Biochemist: Which surface of the target does the binder cover?

Structural biologist: A patch of helices, strand edges and a loop on an antibiotic biosynthesis monooxygenase from a Hydrogenedentes bacterium. The structures and binding effects are all computed, not measured, and may be mistaken.

Biochemist: The target's sequence is MISVIAKIPLQEGKADEFTEAFKEVAKGVATEEGNFLYSLNFSKKEPDLAVIMERYQDKEALGVHSESDHYKAFGPRIKDLVAGPPEVVIMKEIIVA

The starting 83-residue minibinder is SRVVEEYERTLDELAREVETARGAEVSEEVLSRIRDAIVKASAMLNEAPLPPRLEREIGRVLRELEELKAEAKERLREARAAQ

Co-folded model of the target and the binder:
């Protein structure tokens, strides 16, 4: 299985608006047969850094997510909320307890 | 700016992935690298505010990666059929 971490820097004070946009894309992601996790996280230390944690069956399933209509609709909702480029780390899961 | 420099660095990395894939013998590893690059380019286009120039350049790189993916998949299919 594949794990993904996407770190998205937000403009100051935009976390609530980003969260609303995330709720919508998450509804679409819930229909993806190959997705097993799609969560939005913020740490106390970095309240303006959105961290999305994702799990997929394989890289093909991740590609399906990237090409999906719900993901493409997410972009316009967040373009005015983000402050810079996303950092995307794609990883093979080695051990899961 | 620092933000623009970070975008350009990511674009340069994606462009290098294109060149590496063009020069490599087809393999599942090469296909996997192409797929990763496509996801990263798509995230840049979908999740970042880009100046028009960078949007065009990343879009061009994404199209090249999609073509390389299609070619790699076809060549891998042909190699398996020849076994």

How do they meet?

Structural biologist: Mostly through the binder's second helix, which runs from the target's Lys59 past Leu62 and Ile90 to Tyr71 and Ile78. Each mutant is compared with the template, the best design so far.

Biochemist: The binder's Glu78, in the third helix, has no lasting target contact. True or false: Glu78→Arg is predicted to bind less tightly than the template.

Structural biologist: False; it is predicted to bind more tightly, and becomes the template. Arginine makes no lasting contact either, so the interface doesn't explain the gain.

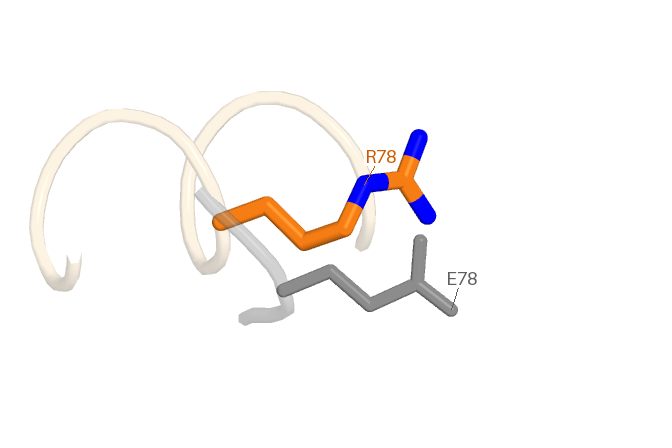
Glu78→Arg, with no target residue near enough to draw; close-ups show old side chains in gray, new ones in orange and target residues in blue. Only one of the repeated predictions is pictured each time, with dashes for its possible hydrogen bonds; the discussion ignores those that don't recur across predictions.

Biochemist: Asp36, in the second helix, lies against the target's Ile90 and Lys59, forming a salt bridge with the lysine. What is the predicted effect of Asp36→Ala?

Structural biologist: Negative, strongly. No reliable binding arrangement emerges. Alanine cannot pair with lysine, so that charge pair probably helps anchor the helix.

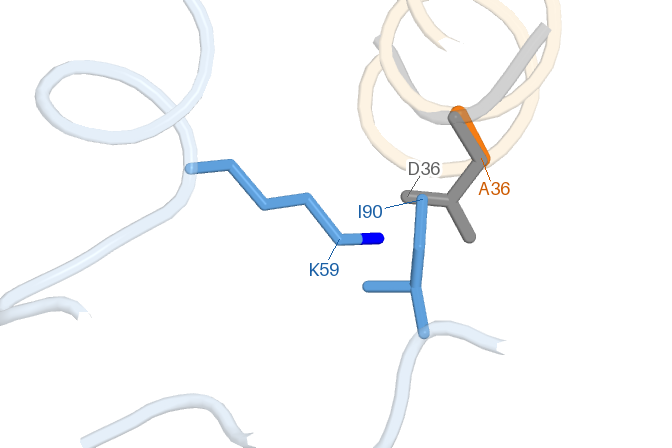
Asp36→Ala with the target's Lys59 and Ile90.

Biochemist: Pro49, in the loop after that helix, rests on the target's Val82. Does Pro49→Tyr reduce predicted affinity?

Structural biologist: Yes, sharply, and the binder's placement becomes uncertain. Proline's rigid ring may hold the loop in shape.

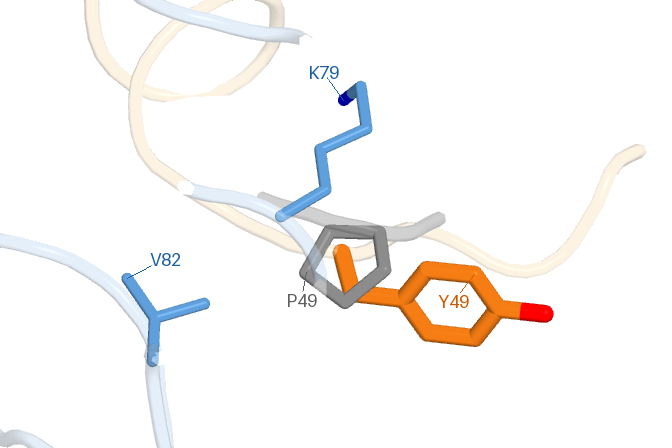
Pro49→Tyr with the target's Lys79 and Val82.

Biochemist: Asn46, at the second helix's end, touches the target's Tyr71 and hydrogen-bonds to its backbone. Does Asn46→Leu retain less predicted affinity?

Structural biologist: Yes, far less, with no convincing fit. Leucine is similar in size, but its side chain cannot make that bond, which is the likely cost.

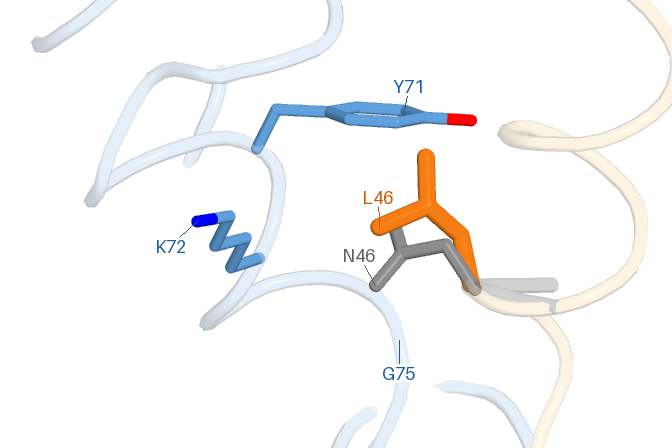
Asn46→Leu, overlaid on the template's pose, with the target's Tyr71, Lys72 and Gly75.

Biochemist: Ser42, in the same helix, grazes the target's Ser66 and Tyr71. Ser42→Ile: keep or toss?

Structural biologist: Toss; predicted binding is much worse, and the docking is unreliable. There may be no room for a branched side chain.

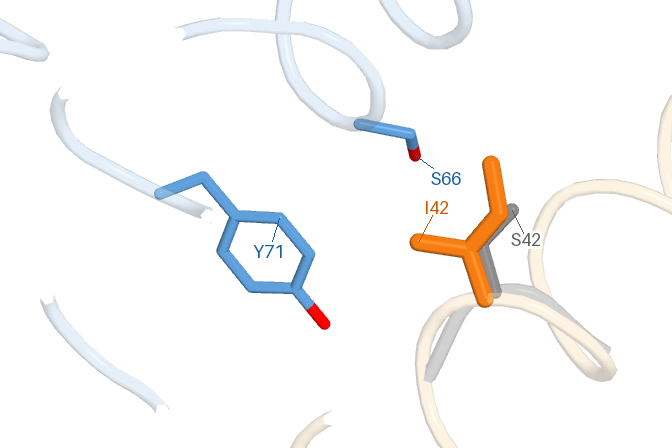
Ser42→Ile, overlaid on the template's pose, with the target's Ser66 and Tyr71.

Biochemist: Ser32, early in that helix, hydrogen-bonds to the target's Lys59. True or false: Ser32→Gln binds less tightly in the model.

Structural biologist: True, far less tightly, and without a dependable pose. Glutamine can hydrogen-bond too, but is perhaps too long for this spot.

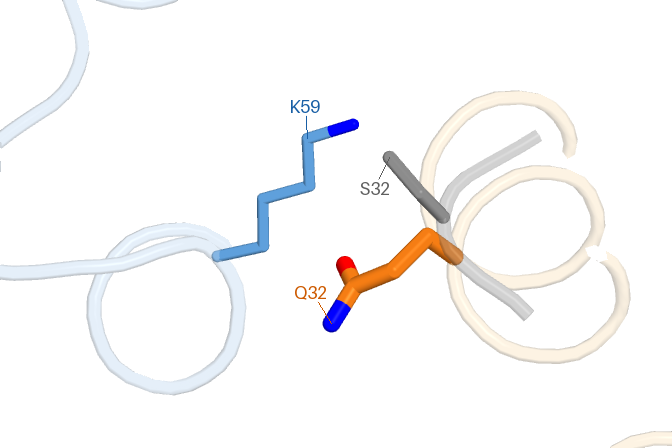
Ser32→Gln with the target's Lys59.

Biochemist: Val39, mid-helix, nestles against the target's Leu62 and Ile90. What is the computed effect of Val39→His?

Structural biologist: Very negative. Histidine keeps both contacts and adds a hydrogen bond to the target's Ser66, but a larger, polar ring probably suits those greasy neighbours poorly.

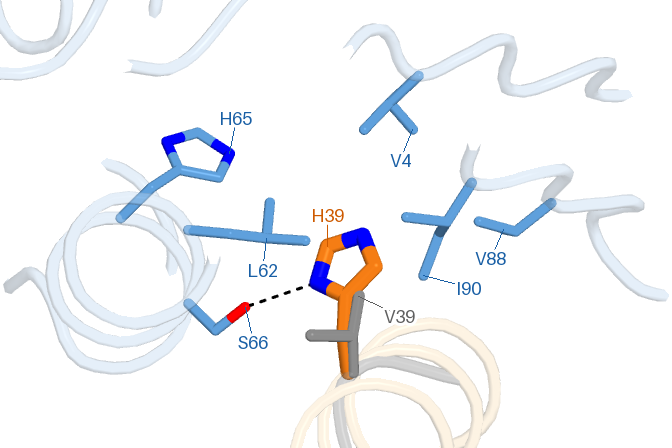
Val39→His with target residues including Leu62, Ser66 and Ile90.

Biochemist: Ala48, in the loop, just brushes the target's Val82. Does Ala48→Ile lower the expected affinity?

Structural biologist: Yes, greatly, leaving no trustworthy placement. The added bulk may crowd the target's loop.

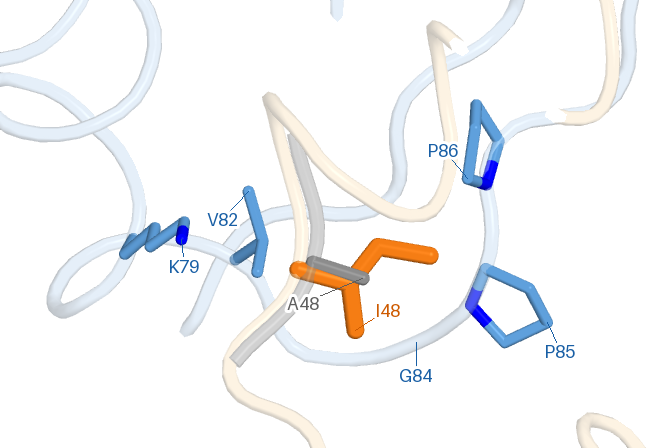
Ala48→Ile with the target's Lys79, Val82, Gly84, Pro85 and Pro86.

Biochemist: Glu66, in the third helix, sits near the target's Glu67, also negative. Does Glu66→Trp retain less predicted affinity?

Structural biologist: Yes, much less, and the binding mode is uncertain. Removing a repulsion might have helped, so the contacts don't explain this; tryptophan may simply be too big.

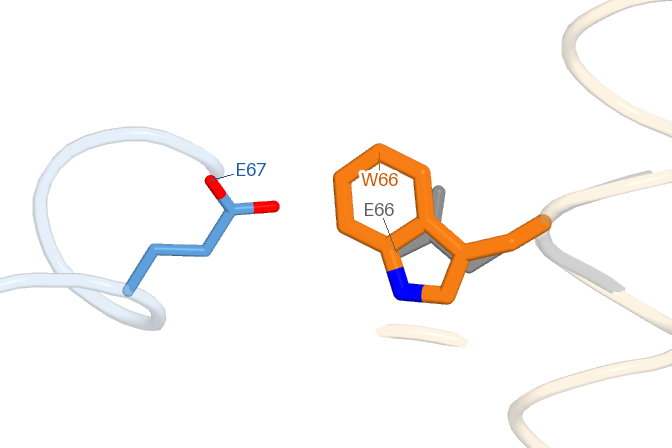
Glu66→Trp, overlaid on the template's pose, with the target's Glu67.

Biochemist: Glu47, closing the second helix, contacts the target's Tyr71, Ile78 and Pro86, and hydrogen-bonds to the tyrosine. Glu47→Leu: keep or toss?

Structural biologist: Keep; predicted binding improves, making this the template. Leucine gives up the hydrogen bond but touches all three residues, plus the target's Phe74. This hydrophobic pocket probably prefers filling without a buried charge.

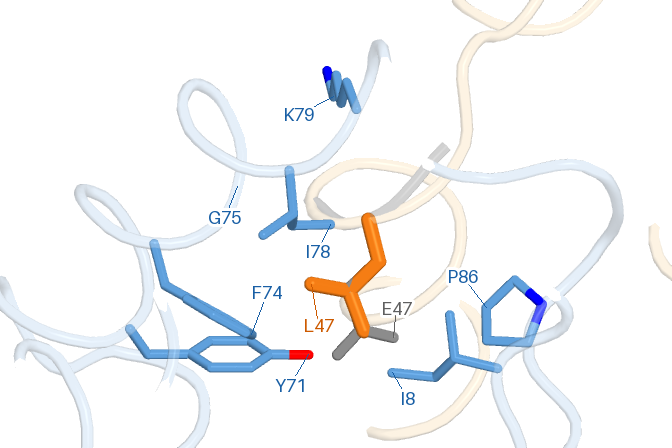
Glu47→Leu with target residues including Tyr71, Phe74, Ile78 and Pro86.

Biochemist: Arg35, in the second helix, leans on the target's Lys59. True or false: Arg35→Met is expected to bind less tightly.

Structural biologist: False; it is expected to bind more tightly, and is carried forward. Methionine contacts the target's Lys59 and Glu60, while the binder's Lys73 gains a salt bridge to Glu60. A neutral chain plausibly packs there without repelling the lysine.

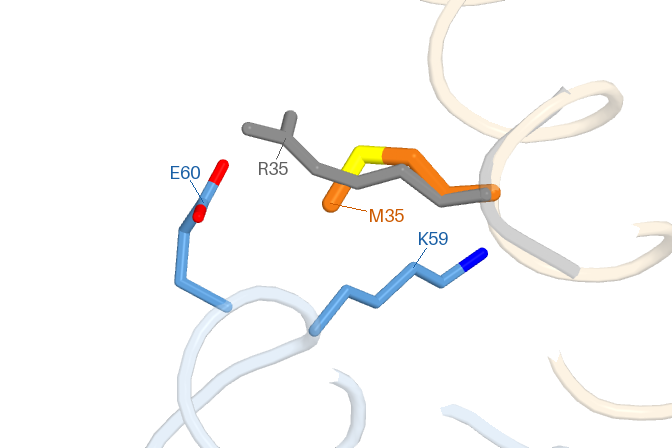
Arg35→Met with the target's Lys59 and Glu60.

Biochemist: Lys40, in that helix too, lies across the target's Val88. The predicted effect of Lys40→Ser?

Structural biologist: Negative. Serine hardly reaches Val88, suggesting that lysine's long hydrocarbon stem provides useful packing.

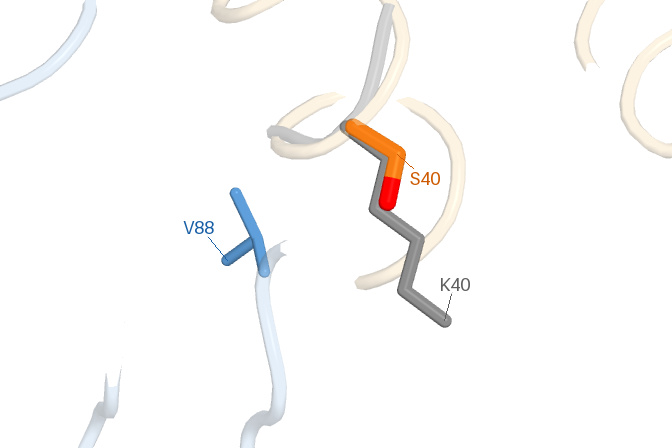
Lys40→Ser with the target's Val88.

Biochemist: Back to Ser32 and its hydrogen bond to the target's Lys59. Does Ser32→Trp reduce computed affinity?

Structural biologist: Yes, severely. Tryptophan spreads over the target's Ile2, Lys59, Ile90, Met91 and Lys92, but the hydrogen bond goes, as does the salt bridge from the binder's Asp36. As with glutamine, extra size seems to upset the arrangement around Lys59.

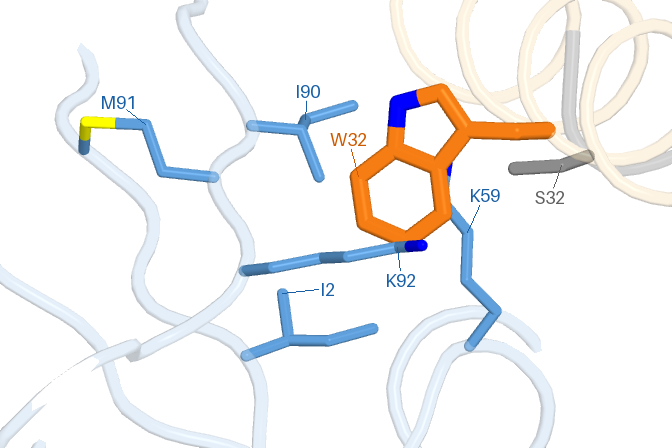
Ser32→Trp with the target's Ile2, Lys59, Ile90, Met91 and Lys92.

Biochemist: Pro49 still rests on the target's Val82. On the current template, does Pro49→Tyr retain less predicted affinity?

Structural biologist: Yes, it retains less, though the drop is milder than before. Tyrosine only skims the target's Lys79 and Val82, and the binder's Lys40 loses its packing against Val88. Again, proline may be setting the local geometry.

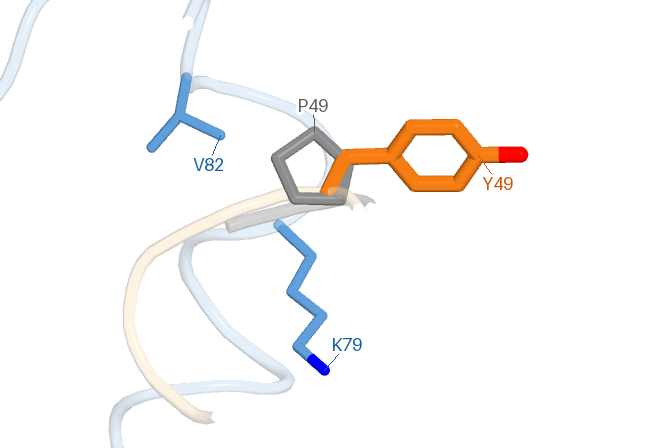
Pro49→Tyr with the target's Lys79 and Val82.

Biochemist: Met35 contacts the target's Lys59 and Glu60. Met35→Glu: keep or toss?

Structural biologist: Toss; modelled binding worsens. Glutamate touches only Lys59, and the binder's Lys73 loses its bridge to Glu60. With opposite target charges side by side, either arginine or glutamate here probably repels one of them.

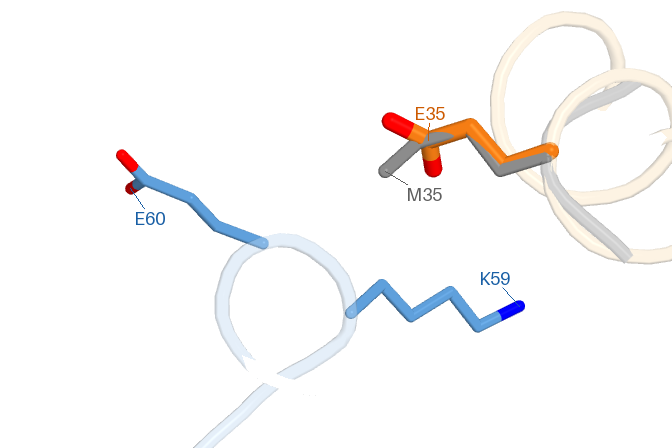
Met35→Glu with the target's Lys59 and Glu60.

Biochemist: Leu47 sits among the target's Tyr71, Phe74, Ile78 and Pro86. True or false: Leu47→Thr is predicted to bind less tightly.

Structural biologist: True. Threonine keeps only the Ile78 contact, and the binder's Met44 comes away from the target's Pro85. It is likely too short and polar to fill the pocket.

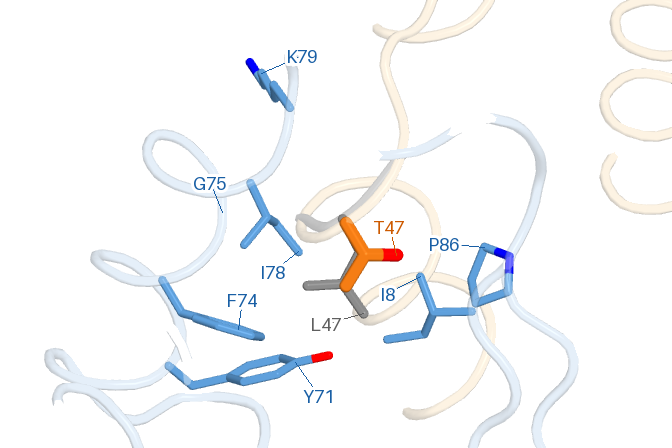
Leu47→Thr with target residues including Tyr71, Phe74, Ile78 and Pro86.

Biochemist: Which design comes out best overall?

Structural biologist: The one carrying Arg35→Met/Glu47→Leu/Glu78→Arg. It is predicted to bind far better than the start, with a confidently modelled interface. Its sequence is SRVVEEYERTLDELAREVETARGAEVSEEVLSRIMDAIVKASAMLNLAPLPPRLEREIGRVLRELEELKAEAKERLRRARAAQ

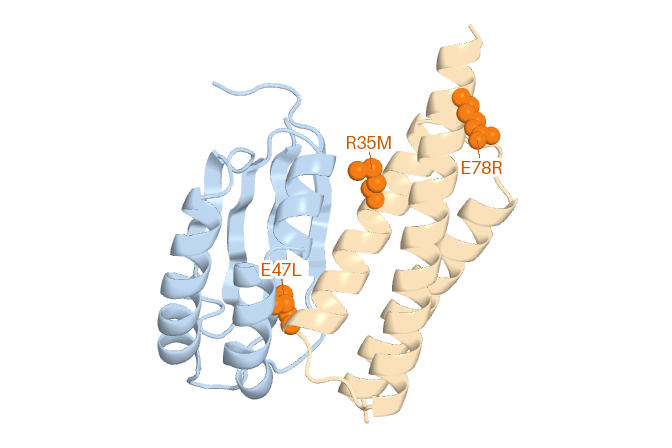
The final complex, with the target pale blue, the binder pale orange and side chains that differ from the start as orange spheres.

Biochemist: So what does this target want from a binder?

Structural biologist: The predictions favor a helix with polar anchors at both ends and hydrophobic packing between and beside them. At one end, the binder's small Ser32 and acidic Asp36 hold the target's Lys59, while neutral Met35 lies over Lys59 and Glu60. In the middle, compact Val39 meets the target's Leu62 and Ile90, and long Lys40 covers Val88. At the other end, Asn46 bonds to the backbone of the target's Tyr71, and Leu47 fills the pocket of Tyr71, Phe74, Ile78 and Pro86. Pro49 is favored in the following loop, and Arg78 helps for unclear reasons.

The predictions argue against extra bulk at binder positions 32, 42, 48 and 66, a charge at 35, a polar ring at 39, and short or charged side chains at 47. Above all, they discourage trading away the anchors: Trp32 touches more of the target than serine does, yet is predicted to bind far worse.